The starting design is a nanobody that sits against a ubiquitin-like domain-containing protein from Sclerotiniaceae, with its CDR2 running along a target strand and reaching toward a helix. All structures and binding effects described here are computed, not measured.

Target sequence: MRSSSRGPETPTPASRESKPEPGTGNDIGANSDKPKTIPIKVVDQQGTEITFKIKRNKPLQKIIDAYCSHKEIRDQKMVRFTFDGDRVQTNDTADSLEMDEEGRIDVFFEQQGGGLDN

Starting nanobody: QVQLQESGGGLVQAGGSLRLSCAASGSISSINRMGWYRQAPGKQREFVAISINGVDMIAGSVKGRFTISRDNAKNTVYLQMNSLEPEDTAVYYCNVQHRRRTYWGQGTQVTVSA

In silico complex, binder last:
Amino acid sequence: MRSSSRGPETPTPASRESKPEPGTGNDIGANSDKPKTIPIKVVDQQGTEITFKIKRNKPLQKIIDAYCSHKEIRDQKMVRFTFDGDRVQTNDTADSLEMDEEGRIDVFFEQQGGGLDN
Amino acid sequence: QVQLQESGGGLVQAGGSLRLSCAASGSISSINRMGWYRQAPGKQREFVAISINGVDMIAGSVKGRFTISRDNAKNTVYLQMNSLEPEDTAVYYCNVQHRRRTYWGQGTQVTVSA
Repeated sequence: MRSSSRGPETPTPASRESKPEPGTGNDIGANSDKPKTIPIKVVDQQGTEITFKIKRNKPLQKIIDAYCSHKEIRDQKMVRFTFDGDRVQTNDTADSLEMDEEGRIDVFFEQQGGGLDN
Repeated sequence: QVQLQESGGGLVQAGGSLRLSCAASGSISSINRMGWYRQAPGKQREFVAISINGVDMIAGSVKGRFTISRDNAKNTVYLQMNSLEPEDTAVYYCNVQHRRRTYWGQGTQVTVSA
């Protein structure tokens, strides 16, 4: 049995826009809200993966530092980190490199044996 | 100089959850690195999850099931362990690096029964 009188109070479509308005004081949407966290896997030449979680607007250098510390790589000149074949630069972020929902960074070791201990 | 207090281990059925805690105390200014390792009988100790300088590192074997978090005001690190499997059975060790010295907890047993 169906009732078709004033049953569904269907609200107007929620076309609420949250984009910023020029000249608005404290509520400027151009300022970033909460940056999202992205998983980025770092893959070495042997296929070993470590997953990092980082905010999309933070420098990927933080991943490089954490990786090198974990692998006991004391001289970062001994390794190269690339995204899509290009070296990750000091101020690159997941956002600046336009990573999707997750990222992949490849790491290559430049030398073997010099000053590194297994 | 740094004392670690671990808690939260125990026996749980597969599919269950546990939350480990490790509080650091003593002569502490700031701690850059806190995390968890585990060692199953007859196996090498392996990294599980580490929180360092605002970045979380997570081992592939527990990705999507384990989450690390920390409370800097309490110098405490947590490991939330979900969807536990018998293969997760191990002694879990808290690990802290402070002023380039490494500290280990005494270990907490986690046993996951089928």

Numbering is sequential along each chain and follows no antibody scheme. The backbones of binder D56 and I58 hydrogen-bond to those of target K53 and T51, respectively. Binder V55 rests against target F52, I54 and K62, and binder M57 against target I50, F52, A66 and H70. From the nanobody framework, F47 meets target I50 and H70, and K63 meets target T51. All mutations are in the binder.

What happens when N53D puts an acid at a CDR2 position that only grazes target K62? Predicted binding is improved. D53 forms a salt bridge with this helix lysine, so the gain probably comes from adding a complementary charge with little change in size. This variant becomes the current lead.

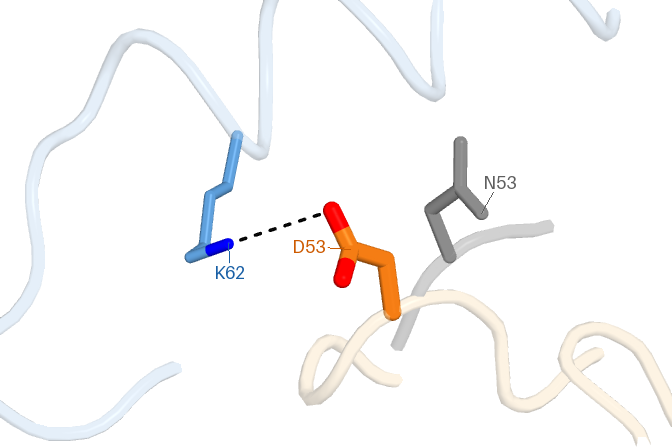
N53D beside target K62, with the old side chain gray, the new one orange and the target blue. The close-ups each come from a single predicted structure, whose polar contacts are dashed; the discussion ignores those that don't recur across predictions.

Binder D56 and I58 pair with the target strand, while M57 touches target F52, A66 and H70. How do D56W, M57F and I58Y fare together? Predicted affinity falls sharply, and the current lead stays. No reliable pose emerges, so contacts cannot show which aromatic residue, or which combination, is responsible.

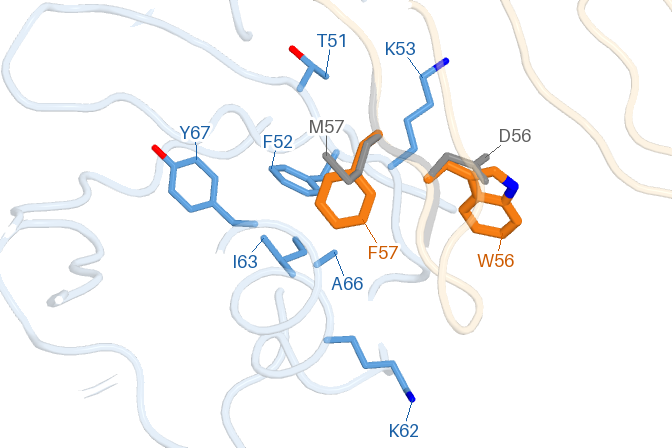
M57F and D56W, overlaid on the earlier pose, near target F52, K53, A66 and Y67.

What follows from D53F, V55I, D56N and I58P, which alter the salt bridge, the contact with target F52 and I54, and the strand-pairing residues? The set is predicted to be strongly deleterious and is dropped. The nanobody's placement becomes uncertain. Proline lacks the backbone NH used in strand pairing and phenylalanine cannot form a salt bridge, so either could contribute.

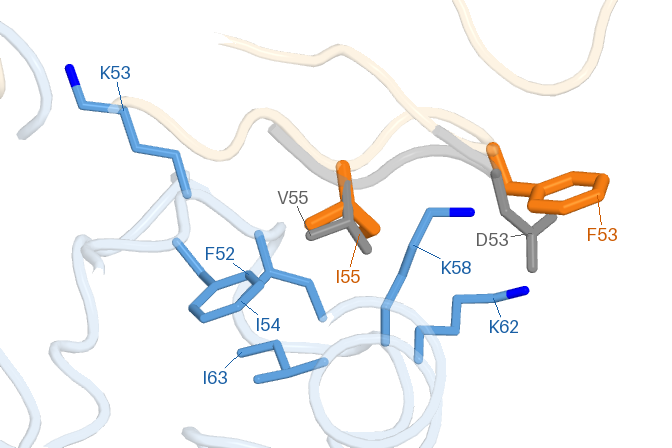
V55I and D53F, overlaid on the earlier pose, near target F52, I54 and K62.

Binder I50 and I52 lightly brush target H70 and A66, respectively. What if I50M and I52V are combined with D53S and D56Y, opposite target K62 and K53? Predicted binding is greatly reduced, and none is kept. The model finds no convincing arrangement, perhaps because acids are removed beside both target lysines.

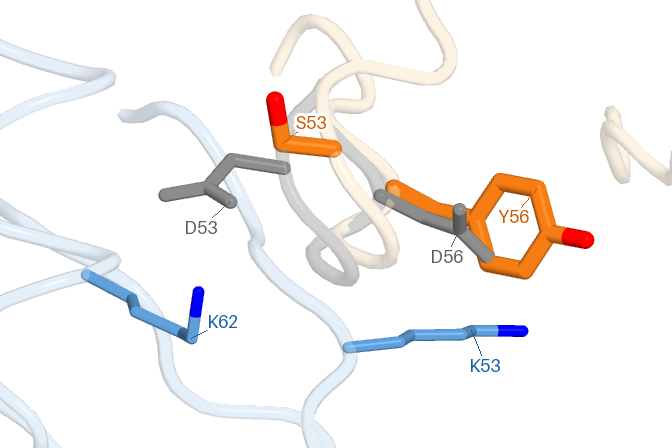
D56Y and D53S with target K53 and K62.

Does V55M alone make a difference where valine meets target F52, I54 and K62? Predicted affinity rises, and M55 joins D53 in the current lead. Methionine touches target I54, K62 and now I63, giving up F52, while binder M57 loses target A66. The longer, flexible chain may fit better between strand and helix.

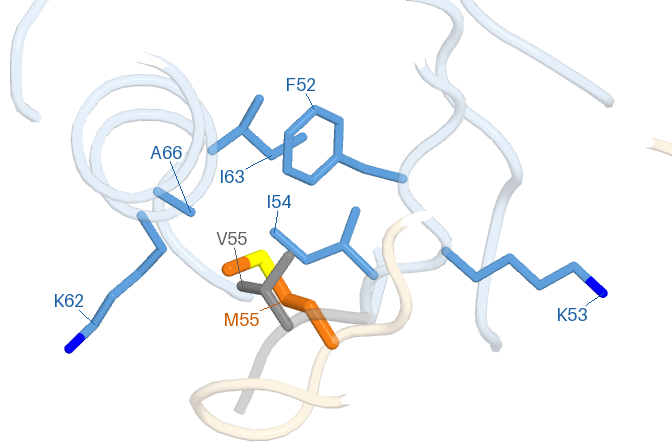
V55M among target F52, I54, K62 and I63.

Binder D53 now also hydrogen-bonds to target K58 through a backbone group. What comes of D53N, together with M55I beside the helix, I58L on the strand and H98W at a CDR3 position with no stable contact? The modelled interface deteriorates severely, so the current lead stands. I55 adds target F52, L58 preserves the strand contacts and W98 finds no partner, but N53 only skims target K62. The lost salt bridge likely explains part of the drop.

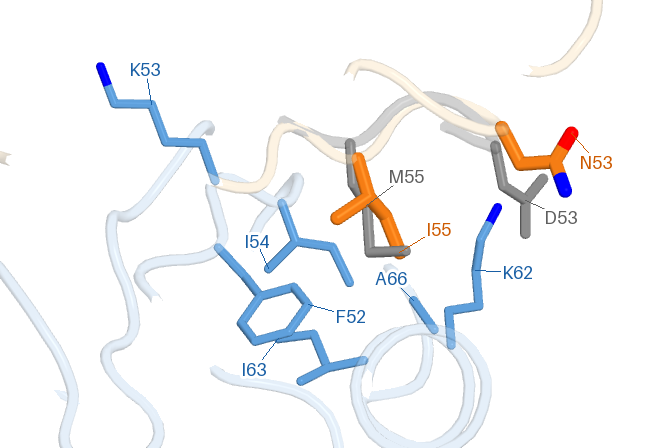
M55I and D53N near target F52, I54, K62 and I63.

Binder I52 and A59 make glancing contact with target A66 and E49. How do I52R and A59M perform alongside D53E and D56H, which face target K62 and K53? They are expected to hurt badly and are discarded. With no dependable pose the cause is unclear, although an added arginine and a lost acid may suit this lysine-bearing surface poorly.

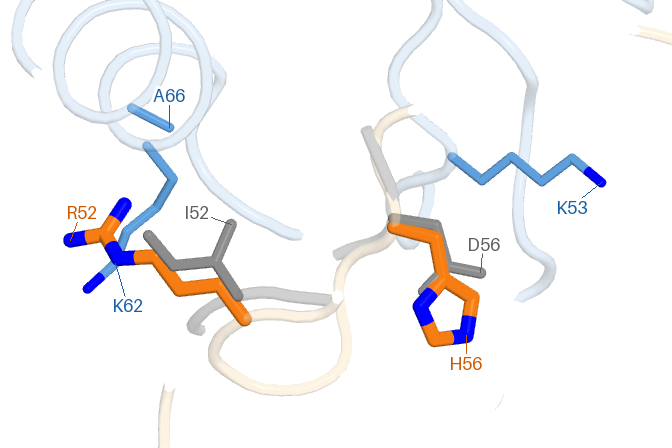
D56H and I52R, overlaid on the earlier pose, with target K53, K62 and A66.

What does M57N do on its own, where methionine lies against target I50, F52 and H70? Predicted affinity falls steeply, and M57 stays. The complex can no longer be modelled with confidence. Short, polar asparagine probably cannot cover this largely hydrophobic patch, which suggests that methionine is an anchor.

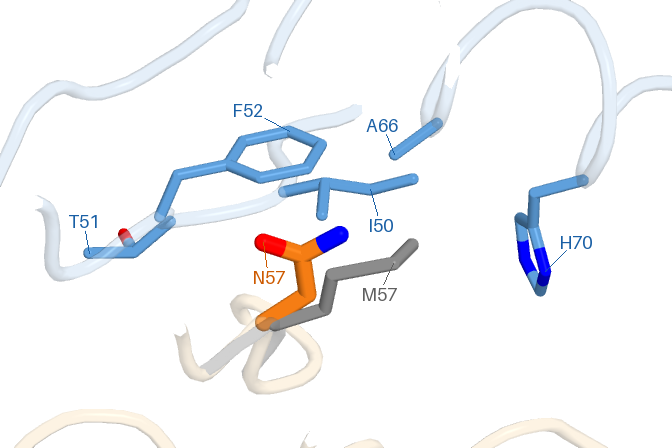
M57N, overlaid on the earlier pose, near target I50, F52 and H70.

Suppose D53Y, M55Y, M57W and I58F place rings at the salt bridge, the methionine sites and the contact with target T51 and K53. What results? Predicted binding is much reduced, leaving the current lead in place. No trustworthy pose is found. Crowding between strand and helix is plausible, as is the loss of charge, but this trial cannot separate them.

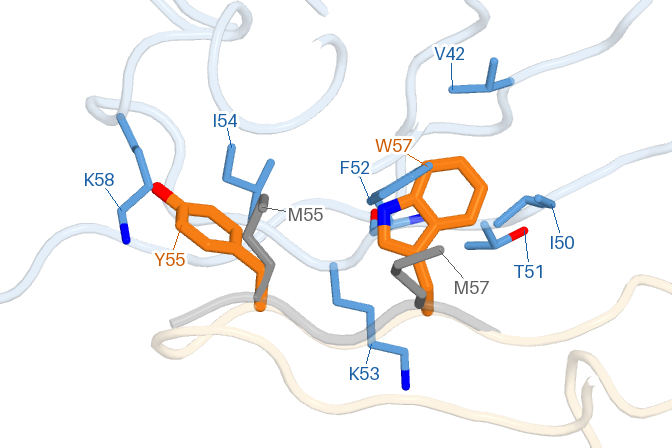
M57W and M55Y, overlaid on the earlier pose, near target I50, F52 and I54.

How does the design respond to D56E and I58Y, at the residues paired with target K53 and T51, plus S30N in CDR1 and R100G in CDR3, which lack lasting contacts? The modelled interface improves, and all four enter the current lead. The backbone bonds persist, Y58 leans on target K53 as isoleucine did, and E56 now also lies against that lysine. N30 and G100 remain unengaged. Glutamate's longer reach may help, though no mutation is isolated here.

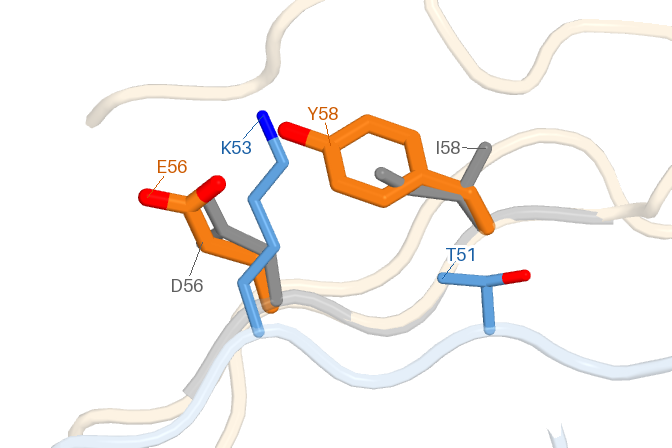
I58Y and D56E with target T51 and K53.

What about N32F, at a CDR1 residue with no consistent target contact? It is predicted to be deleterious, and N32 is retained. Phenylalanine gains no regular partner either, so the contacts do not explain the result.

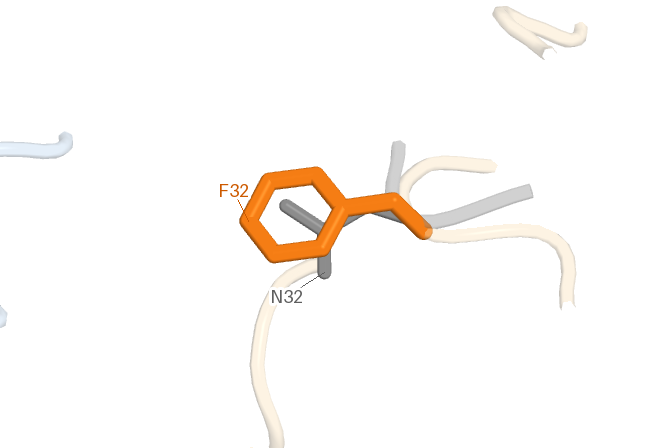
N32F, with no target residue close enough to draw.

Binder M55 touches target I54, K62 and I63. What is the effect of M55I by itself? Predicted binding is essentially unchanged, and the current lead keeps methionine. Isoleucine retains target I54 and I63 and trades K62 for F52, apparently an even exchange. This suggests that M55I was not the main problem when it accompanied D53N.

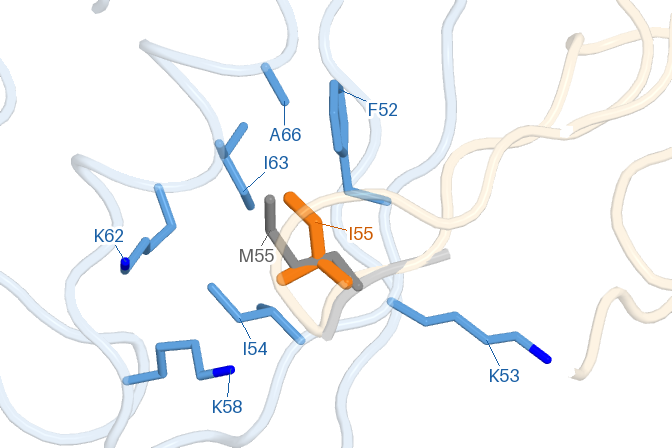
M55I among target F52, I54, K62 and I63.

Binder R33 in CDR1 grazes target H70, binder A59 grazes target E49, and T102 in CDR3 has no steady partner. Where do R33K, A59S and T102E take the design? They are predicted to be beneficial, and all three are carried forward. S59 still only brushes target E49, while K33 and E102 make no sustained contact, so the interface offers no clear explanation.

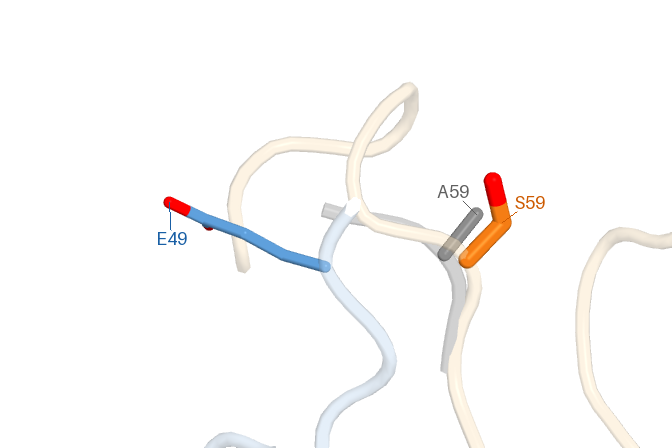
A59S beside target E49.

What happens with D53E, M55F, E56Y and Y58H, which change the partner of target K62, the residue against target I54 and I63, and the strand-pairing side chains? Predicted affinity drops a long way, and the set is rejected. The binding geometry is unresolved. As in earlier trials, removing the acid at binder position 56 accompanies a large loss, but other mutations always come with it.

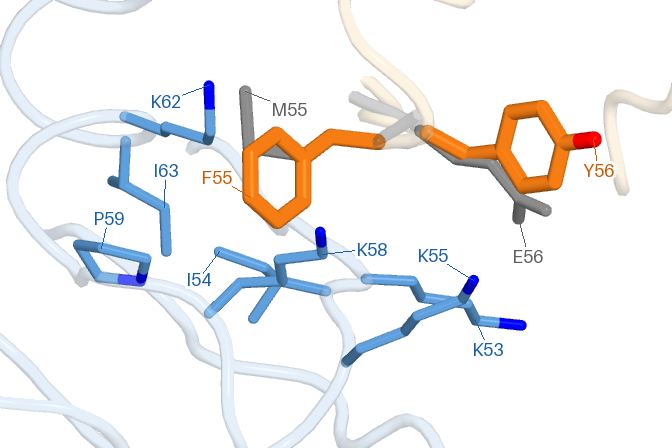
M55F and E56Y, overlaid on the earlier pose, near target K53, I54, K62 and I63.

How does D53Y alone fare, replacing the aspartate that pairs with target K62? It is expected to hurt, so D53 remains. Tyrosine makes no stable target contact, supporting the inference that this site rewards a negative charge more than added bulk.

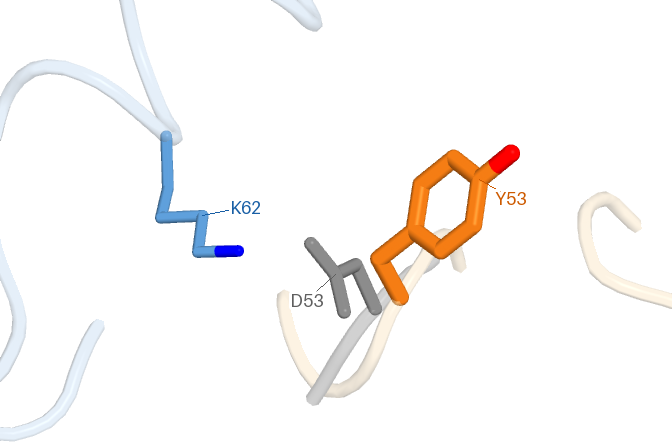
D53Y beside target K62.

What if M55V, E56D, Y58I and G100R restore starting residues at the contacts with target I63, K53 and T51 and at an unengaged CDR3 position? Predicted binding is reduced, and the current lead holds. Strand pairing survives, but V55 swaps target I63 for F52, D56 keeps only its backbone bond, and binder D53 loses its salt bridge. Binder M57 regains target A66, while binder K63 approaches the like-charged target K41. The mutations may therefore act partly by shifting residues that were left unchanged.

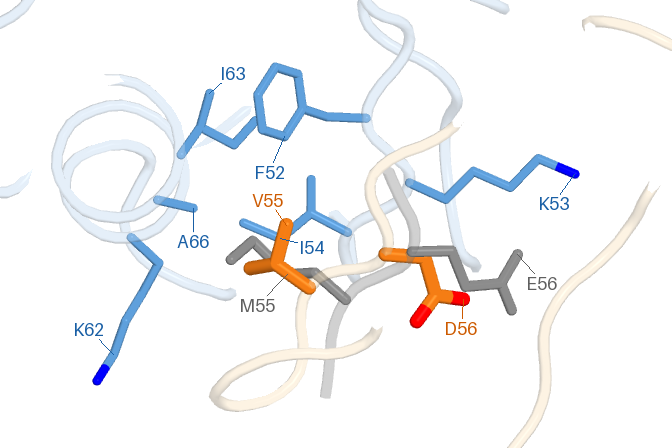
M55V and E56D near target F52, K53, K62 and I63.

Binder M55 reaches target I54, K62 and I63, while E56 and Y58 both lean on target K53. What do M55I, E56D and Y58V bring? The modelled interface deteriorates, and they are not adopted. I55 touches target F52 and K62, D56 and V58 keep just their backbone bonds, and the D53 salt bridge disappears again. Since M55I alone was predicted to be neutral, the shorter side chains at 56 and 58 are the likelier cause.

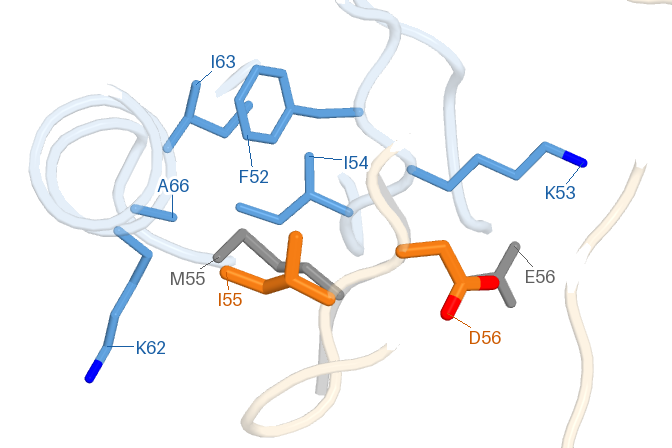
M55I and E56D near target F52, K53, I54 and K62.

The best design overall carries S30N, R33K, N53D, V55M, D56E, I58Y, A59S, R100G and T102E. Its predicted binding is greatly improved over the start, and its interface is modelled with confidence.

Final nanobody: QVQLQESGGGLVQAGGSLRLSCAASGSISNINKMGWYRQAPGKQREFVAISIDGMEMYSGSVKGRFTISRDNAKNTVYLQMNSLEPEDTAVYYCNVQHRGREYWGQGTQVTVSA

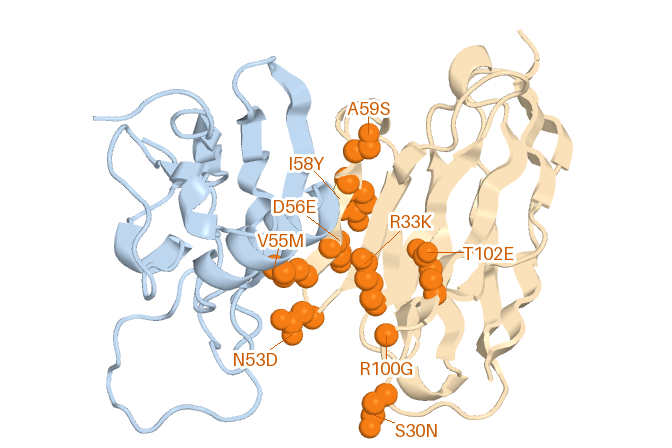
The final complex, with the target pale blue, the binder pale orange and side chains that differ from the start as orange spheres.

For this target, the predictions favor a binder that pairs backbone to backbone with its strand, as binder E56, Y58 and G60 do with target K53, T51 and E49. Around that pairing, they favor aspartate at binder position 53 for target K62, methionine or isoleucine at 55 for target I54 and I63, and methionine at 57 for target I50, F52 and H70, with framework F47 alongside. Glutamate at 56 and tyrosine at 58, both against target K53, are also preferred, although that evidence comes only from combined mutations.

The predictions argue against losing the salt bridge, placing a short polar residue at 57, or introducing phenylalanine at 32. They also disfavor combinations that remove the acid at 56, shorten both 56 and 58, or load CDR2 with several new aromatic rings at once.